A histidine sits at the centre of this site, with a lysine beside it and prolines and other nonpolar residues nearby. The target is the carrier domain of the highly reducing polyketide synthase rstn3 from Aspergillus nomiae NRRL, and the binder is an antibody Fv. Every structure and outcome here is computed, with nothing measured in a laboratory.

Target sequence: AVKVTTLGLILARFSKLVLLPVHKIDPGKALAHYGMDSMISAELKSWAWKEFTVDLPFLGLLDQSLTFDDLAEKVVALA

Starting binder: VH: QVQLVQSGAEVKKPGASVKVSCKAFGYTFTKYLMHWVRQAPGQGLEWVGWIMLSSVLTNYAQKFQGRVTMTRDTSISTAYMELSRLRSDDTAVYYCARTGFSNDDEEIWGQGTMVTVSS VL: DIQMTQSPSSVSASVGDRVTIACRASESVSNFLNWYQQRPGKAPQLLIYAASSLASGVPSRFSGSGSGTDFTLTINSLQPEDFATYYCQQDNNSPLTFGGGTKLEIK

Modelled complex:
Amino acid sequence: AVKVTTLGLILARFSKLVLLPVHKIDPGKALAHYGMDSMISAELKSWAWKEFTVDLPFLGLLDQSLTFDDLAEKVVALA
Amino acid sequence: QVQLVQSGAEVKKPGASVKVSCKAFGYTFTKYLMHWVRQAPGQGLEWVGWIMLSSVLTNYAQKFQGRVTMTRDTSISTAYMELSRLRSDDTAVYYCARTGFSNDDEEIWGQGTMVTVSS
Amino acid sequence: DIQMTQSPSSVSASVGDRVTIACRASESVSNFLNWYQQRPGKAPQLLIYAASSLASGVPSRFSGSGSGTDFTLTINSLQPEDFATYYCQQDNNSPLTFGGGTKLEIK
């Protein structure tokens, strides 16, 4: 339940940053697949602190293999 | 042979609920999205919502929020749409439709389930 | 909600004709615009996605064009099996919305 809610919030935020509807984003694929870059990483880091009070490492978000499912699990673990 | 088979026609009274099932065959069920779309007799198509079958994340059209619940049972590869507090203007054929996240994924529709709401 | 307006609501044509159907969105949907064909008594079938890309198995006589708010479906050399109702549908914004449909009838 907590992971599903967290995943939903991550997808909604990322969707707005890359201008791609949520239903076009496979949570099992890497963020990098959908156009993650350093600007988006900075936005997500700032947003995660605001939304979850979680400090996500900037360079960790640029990991080419990090999926939305992985990120949701990481956020839940750190919160 | 990839297909979606929906439950049979339902006749309900106003105020009741209906739960339509959509059973998937021939593919990995949880890899996809399931949309629900309805069509009143002689009318156009109306999107009800979608469910991500892996995560159970849902998105409903605002007009159905609070009355619709989309679920699934992975053990029998079946998606469900439940609509409560039925009224006569809910009379429609209800379709399930599988889509992928990639435009390459084939879109598959169920045969439709007629739900009739009458007093 | 994004309103999708189709025109014409119906069209009468002969086998071999070229038919053009228009779809207008009330605000930009970028290229997130799909076209569906629905034969009487059958479920809809995806024809075109992303404004101009043919779905798998769809004959090349179907084509889509446009972006933003104005979109067109074209059927070149109309065949007997093409007599159906056609819907545009945007999937840029929730709720996903369909146009009112265009019924293509045999002349």

Numbering runs sequentially along each chain. Binder residues are marked heavy or light, and unmarked residues belong to the target. Each candidate is made from the parent sequence, the best design so far.

## Candidate 1: heavy 101

We begin with serine in place of heavy Phe101, whose ring lies against target Lys24, Ile25, Asp26 and Pro27. The binder is expected to bind far less tightly. No reliable pose emerges, but serine is probably too small to cover this stretch.

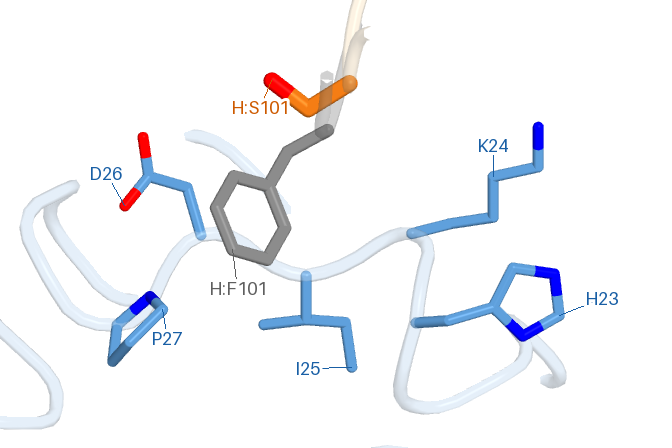
Serine (orange) in place of heavy Phe101 (gray), overlaid on the parent pose beside target His23 to Pro27 (blue). In every panel, a dashed line is a polar contact in that particular model; the text follows the consensus of the predictions, so the two can differ.

## Candidate 2: heavy 57, light 91

Isoleucine goes in place of heavy Leu57, which touches Gly8, and arginine in place of light Asp91, which has a backbone hydrogen bond to His23 and a salt bridge with Lys24. With both installed, the binder is predicted to prove far inferior. Its placement is uncertain. Repulsion between arginine and Lys24 is plausible, though neither change is isolated.

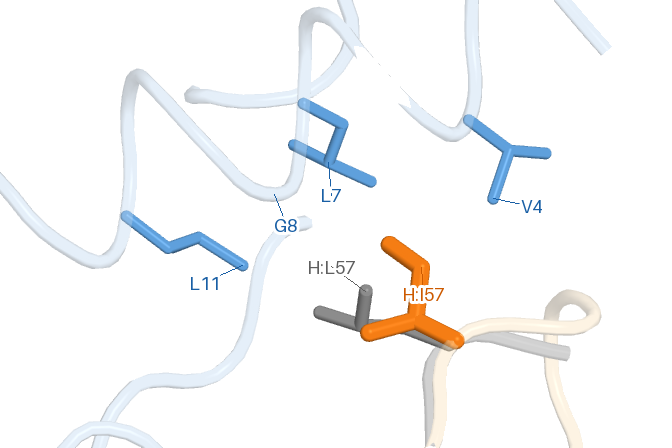
Isoleucine in place of heavy Leu57, overlaid on the parent pose near target Val4, Leu7, Gly8 and Leu11.

## Candidate 3: heavy 101, light 91

Two partners of Lys24 change, with tryptophan in place of heavy Phe101 and glutamate in place of light Asp91. This candidate is modelled as a worse binder than the parent sequence, with no dependable pose. Both changes keep the chemistry but add size, suggesting limited room.

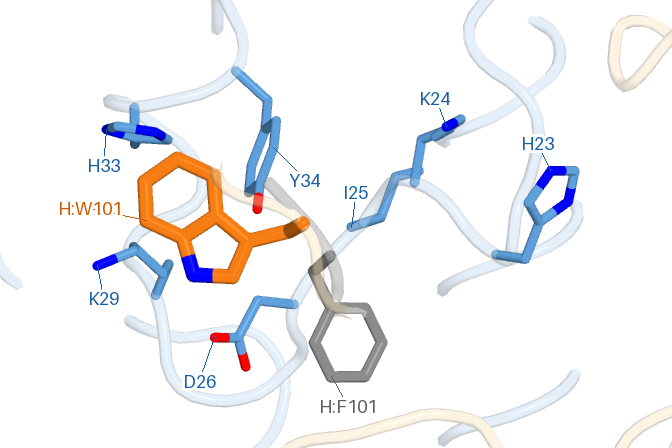
Tryptophan in place of heavy Phe101, overlaid on the parent pose near target His23 to Asp26 and Tyr34.

## Candidate 4: light 92

Next comes leucine in place of light Asn92, which only grazes Pro21. The change is predicted to strengthen the association. Leucine rests against Pro21, and pairing two nonpolar surfaces probably explains the gain, although light Asp91 stops packing against His23. This becomes the parent sequence.

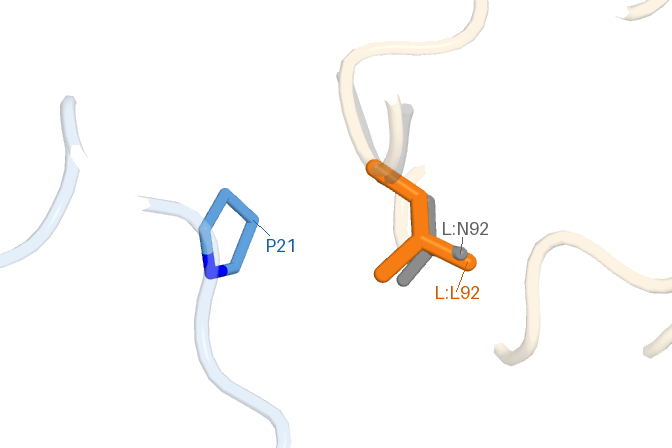
Leucine in place of light Asn92, beside target Pro21.

## Candidate 5: heavy 57 and 101

Methionine goes in place of heavy Leu57, now touching Val4 and Gly8, and glutamine in place of heavy Phe101, which spans Lys24 to Pro27. Binding is expected to be much looser. No trustworthy contacts emerge, but losing the aromatic ring is a likely cause, as in candidate 1.

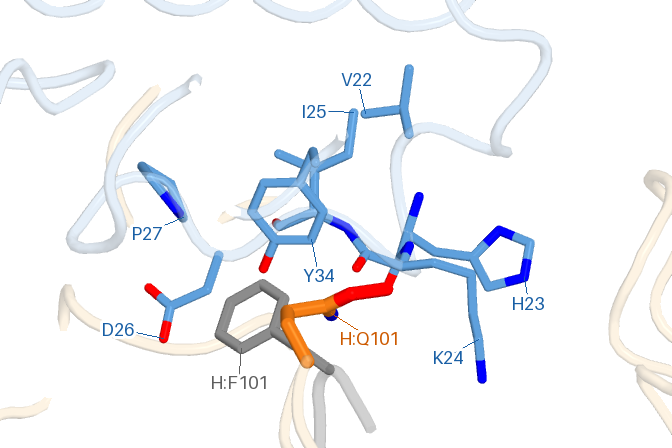
Glutamine in place of heavy Phe101, with target Val22 to Pro27 and Tyr34.

## Candidate 6: heavy 50 and 52

Consider histidine in place of heavy Trp50, which covers Val22 and His23, with valine in place of heavy Met52, which reaches Leu11, Val22 and Pro27. The prediction is a greatly inferior binder. Histidine keeps only His23 and valine only Pro27, while light Asp91 regains its packing against His23. The smaller side chains seem to leave the hydrophobic Leu11 and Val22 uncovered.

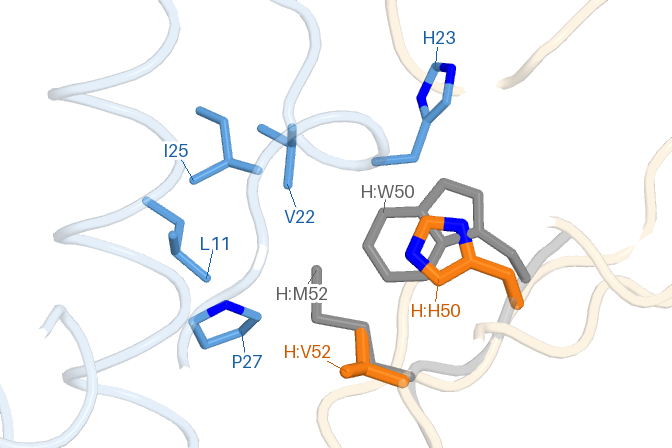
Histidine in place of heavy Trp50 and valine in place of heavy Met52, with target Leu11, Val22, His23 and Pro27.

## Candidate 7: heavy 33, light 32

Proline goes in place of heavy Leu33, which contacts His23, and leucine in place of light Phe32, which contacts Leu20 and Pro21. The candidate is computed to be a far worse binder than the parent sequence and cannot be placed reliably. Proline may distort its loop, and leucine may cover less surface than a ring.

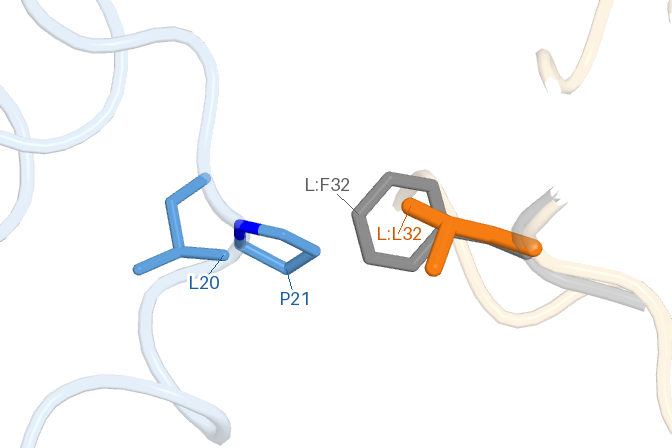
Leucine in place of light Phe32, overlaid on the parent pose beside target Leu20 and Pro21.

## Candidate 8: heavy 57, light 32

Here we have isoleucine in place of heavy Leu57, which meets Val4 and Gly8, and tyrosine in place of light Phe32, which meets Leu20 and Pro21. Together they strengthen the predicted association. Isoleucine now lies against Leu7, heavy Val56 picks up Val4, and tyrosine retains only Pro21. A better fit along the target helix is possible, but neither change can take sole credit. Both are carried forward.

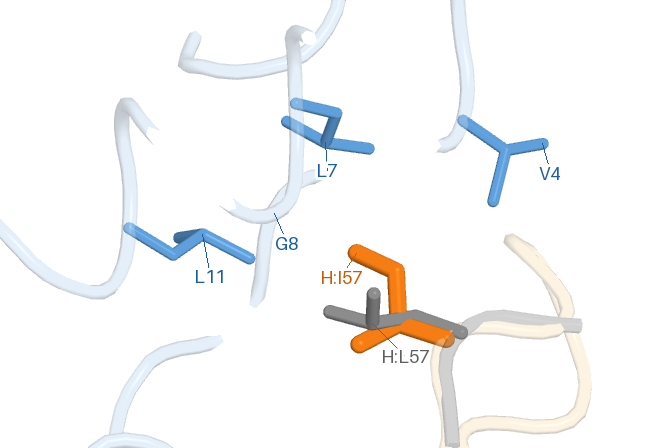
Isoleucine in place of heavy Leu57, with target Val4, Leu7, Gly8 and Leu11.

## Candidate 9: light 92 and 96

Tyrosine goes in place of light Leu92, by now only brushing Pro21, and glutamine in place of light Leu96, which presses against His23. The binder is expected to bind more tightly. Both new residues make only faint contact, but light Asp91 packs against His23 again and trades its backbone hydrogen bond to that residue for a side-chain one. The benefit may therefore be indirect. Both changes join the parent sequence.

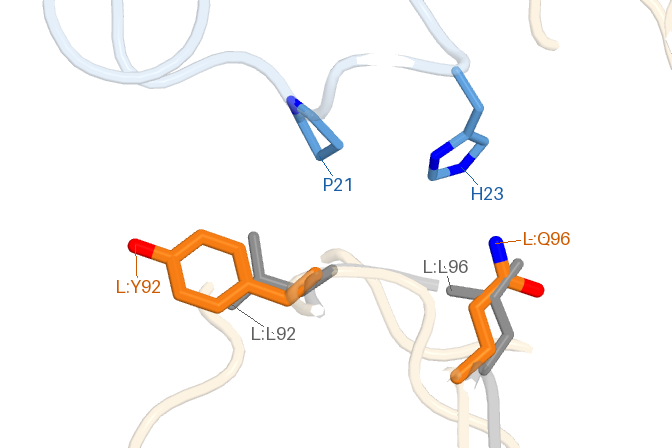
Tyrosine in place of light Leu92 and glutamine in place of light Leu96, with target Pro21 and His23.

## Candidate 10: heavy 101, light 96

Serine in place of heavy Phe101, the cover for Lys24 to Pro27, comes with asparagine in place of light Gln96, which skims His23. With these installed, the binder is predicted to prove far inferior. There is no reliable pose, and candidate 1 suggests that the serine alone could account for the loss.

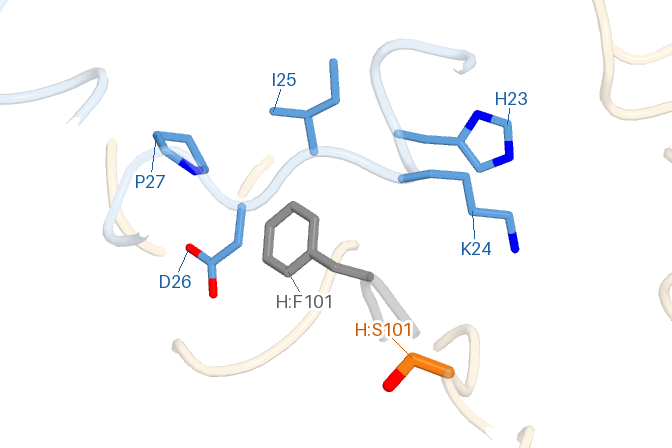
Serine in place of heavy Phe101, overlaid on the parent pose beside target His23 to Pro27.

## Candidate 11: heavy 101, light 91

The current parent sequence receives tryptophan in place of heavy Phe101, which lies along Lys24 to Pro27, and glutamate in place of light Asp91, which holds His23 and Lys24. The result is modelled as a much worse binder. Yet glutamate keeps the same interactions, and tryptophan merely exchanges Lys24 for His23. The contacts do not explain so large a loss.

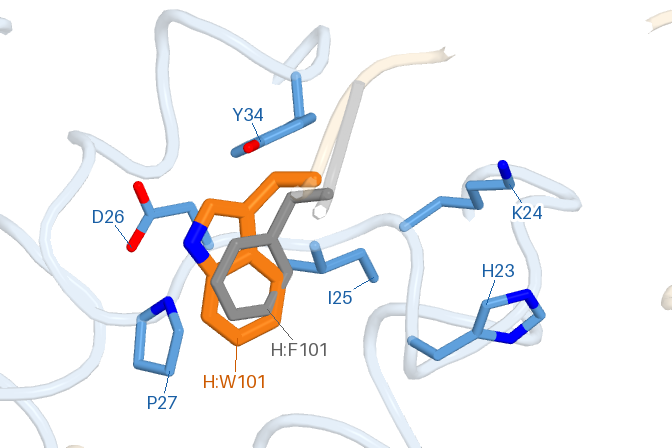
Tryptophan in place of heavy Phe101, with target His23 to Pro27 and Tyr34.

## Candidate 12: heavy 50, light 91

Glutamate goes in place of heavy Trp50, which sits against Val22 and His23, and asparagine in place of light Asp91, the partner of His23 and Lys24. The pair greatly weakens the computed association, leaving the pose unresolved. Losing a broad nonpolar face, the charge that pairs with Lys24, or both could be responsible.

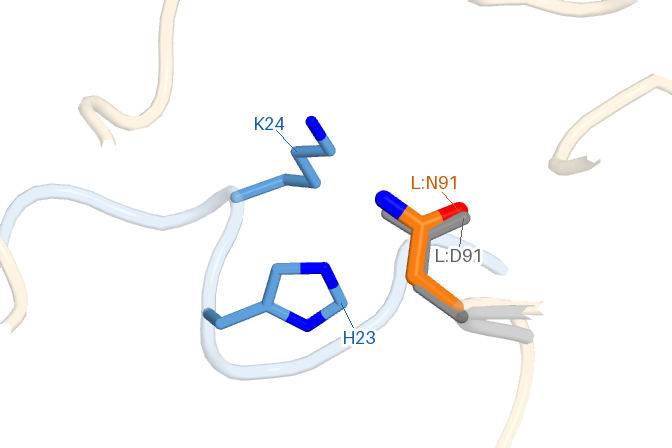
Asparagine in place of light Asp91, overlaid on the parent pose beside target His23 and Lys24.

## Candidate 13: heavy 101 and 103

Take tryptophan in place of heavy Phe101, which contacts Lys24 to Pro27, and serine in place of heavy Asn103, which hydrogen-bonds to Lys24. The binder is expected to bind far less tightly, and its position is unclear. Tryptophan may be too bulky, and serine too short to reach the lysine.

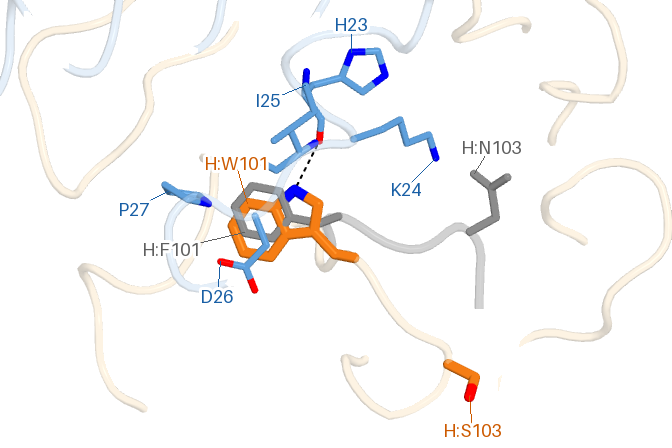
Tryptophan in place of heavy Phe101 and serine in place of heavy Asn103, with target His23 to Pro27.

## Candidate 14: light 96

Phenylalanine goes in place of light Gln96, which scarcely reaches His23. The prediction is an inferior binder, even though the ring packs against His23 and light Asp91 gains a backbone hydrogen bond to it. These contacts do not explain the decline. Perhaps the histidine prefers a polar neighbour here.

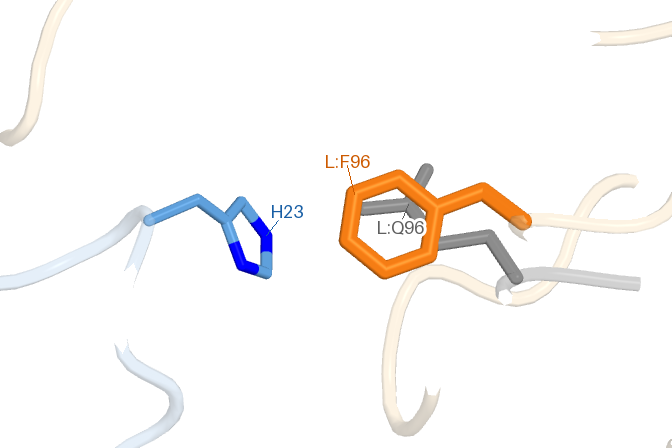
Phenylalanine in place of light Gln96, beside target His23.

## Candidate 15: heavy 52, light 93

Aspartate goes in place of heavy Met52, which lies among Leu11, Val22 and Pro27, and tyrosine in place of light Asn93, which has no consistent target contact. The candidate is computed to be a far worse binder than the parent sequence. No dependable pose emerges, but burying a charge among nonpolar residues is a plausible cost.

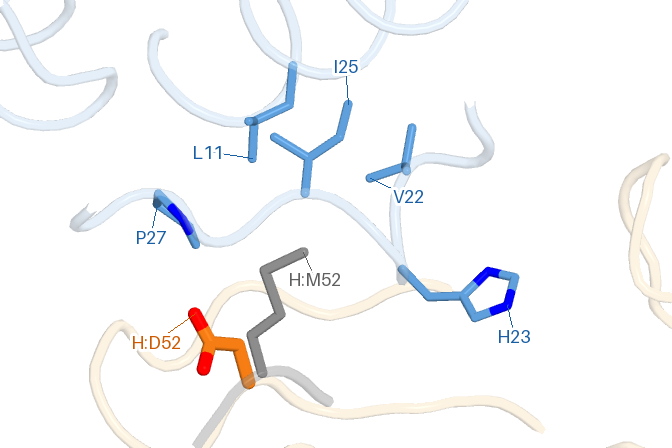
Aspartate in place of heavy Met52, overlaid on the parent pose near target Leu11, Val22 and Pro27.

## What the target wants

Candidate 9 is the best design overall, predicted to bind far better than the start.

Its sequence: VH: QVQLVQSGAEVKKPGASVKVSCKAFGYTFTKYLMHWVRQAPGQGLEWVGWIMLSSVITNYAQKFQGRVTMTRDTSISTAYMELSRLRSDDTAVYYCARTGFSNDDEEIWGQGTMVTVSS VL: DIQMTQSPSSVSASVGDRVTIACRASESVSNYLNWYQQRPGKAPQLLIYAASSLASGVPSRFSGSGSGTDFTLTINSLQPEDFATYYCQQDYNSPQTFGGGTKLEIK

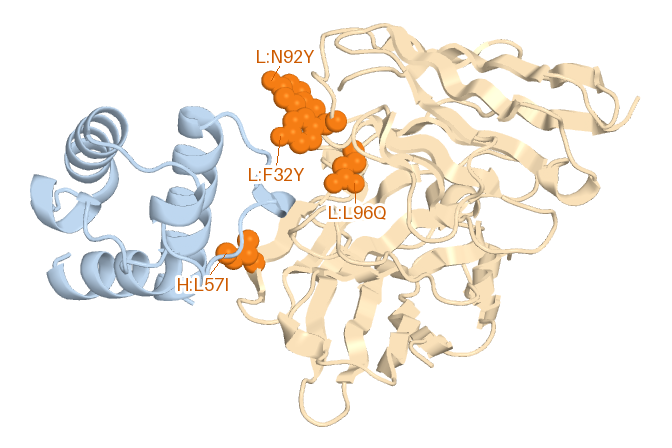
The final complex, with the target pale blue, the binder pale orange and side chains that differ from the start as orange spheres.

At the centre, the predictions favor enclosing target His23 with heavy Leu33, heavy Trp50 and light Asp91. Target Lys24 is met by that short acidic side chain and by a hydrogen bond from heavy Asn103. Beside them, the predictions favor phenylalanine at heavy 101 along Lys24 to Pro27, and a long nonpolar methionine at heavy 52 across Leu11, Val22 and Pro27.

Around this core, the favored design sets heavy Val56 and heavy Ile57 against Val4 and Leu7, and light Tyr32 against Pro21. Light Tyr92 and light Gln96 are favored as a pair despite little direct contact.

The predictions argue most directly against serine at heavy 101 and phenylalanine at light 96. From paired changes only, they also discourage tryptophan or glutamine at heavy 101, smaller or acidic residues at heavy 50 and 52, proline at heavy 33, and altering the length or charge of light Asp91.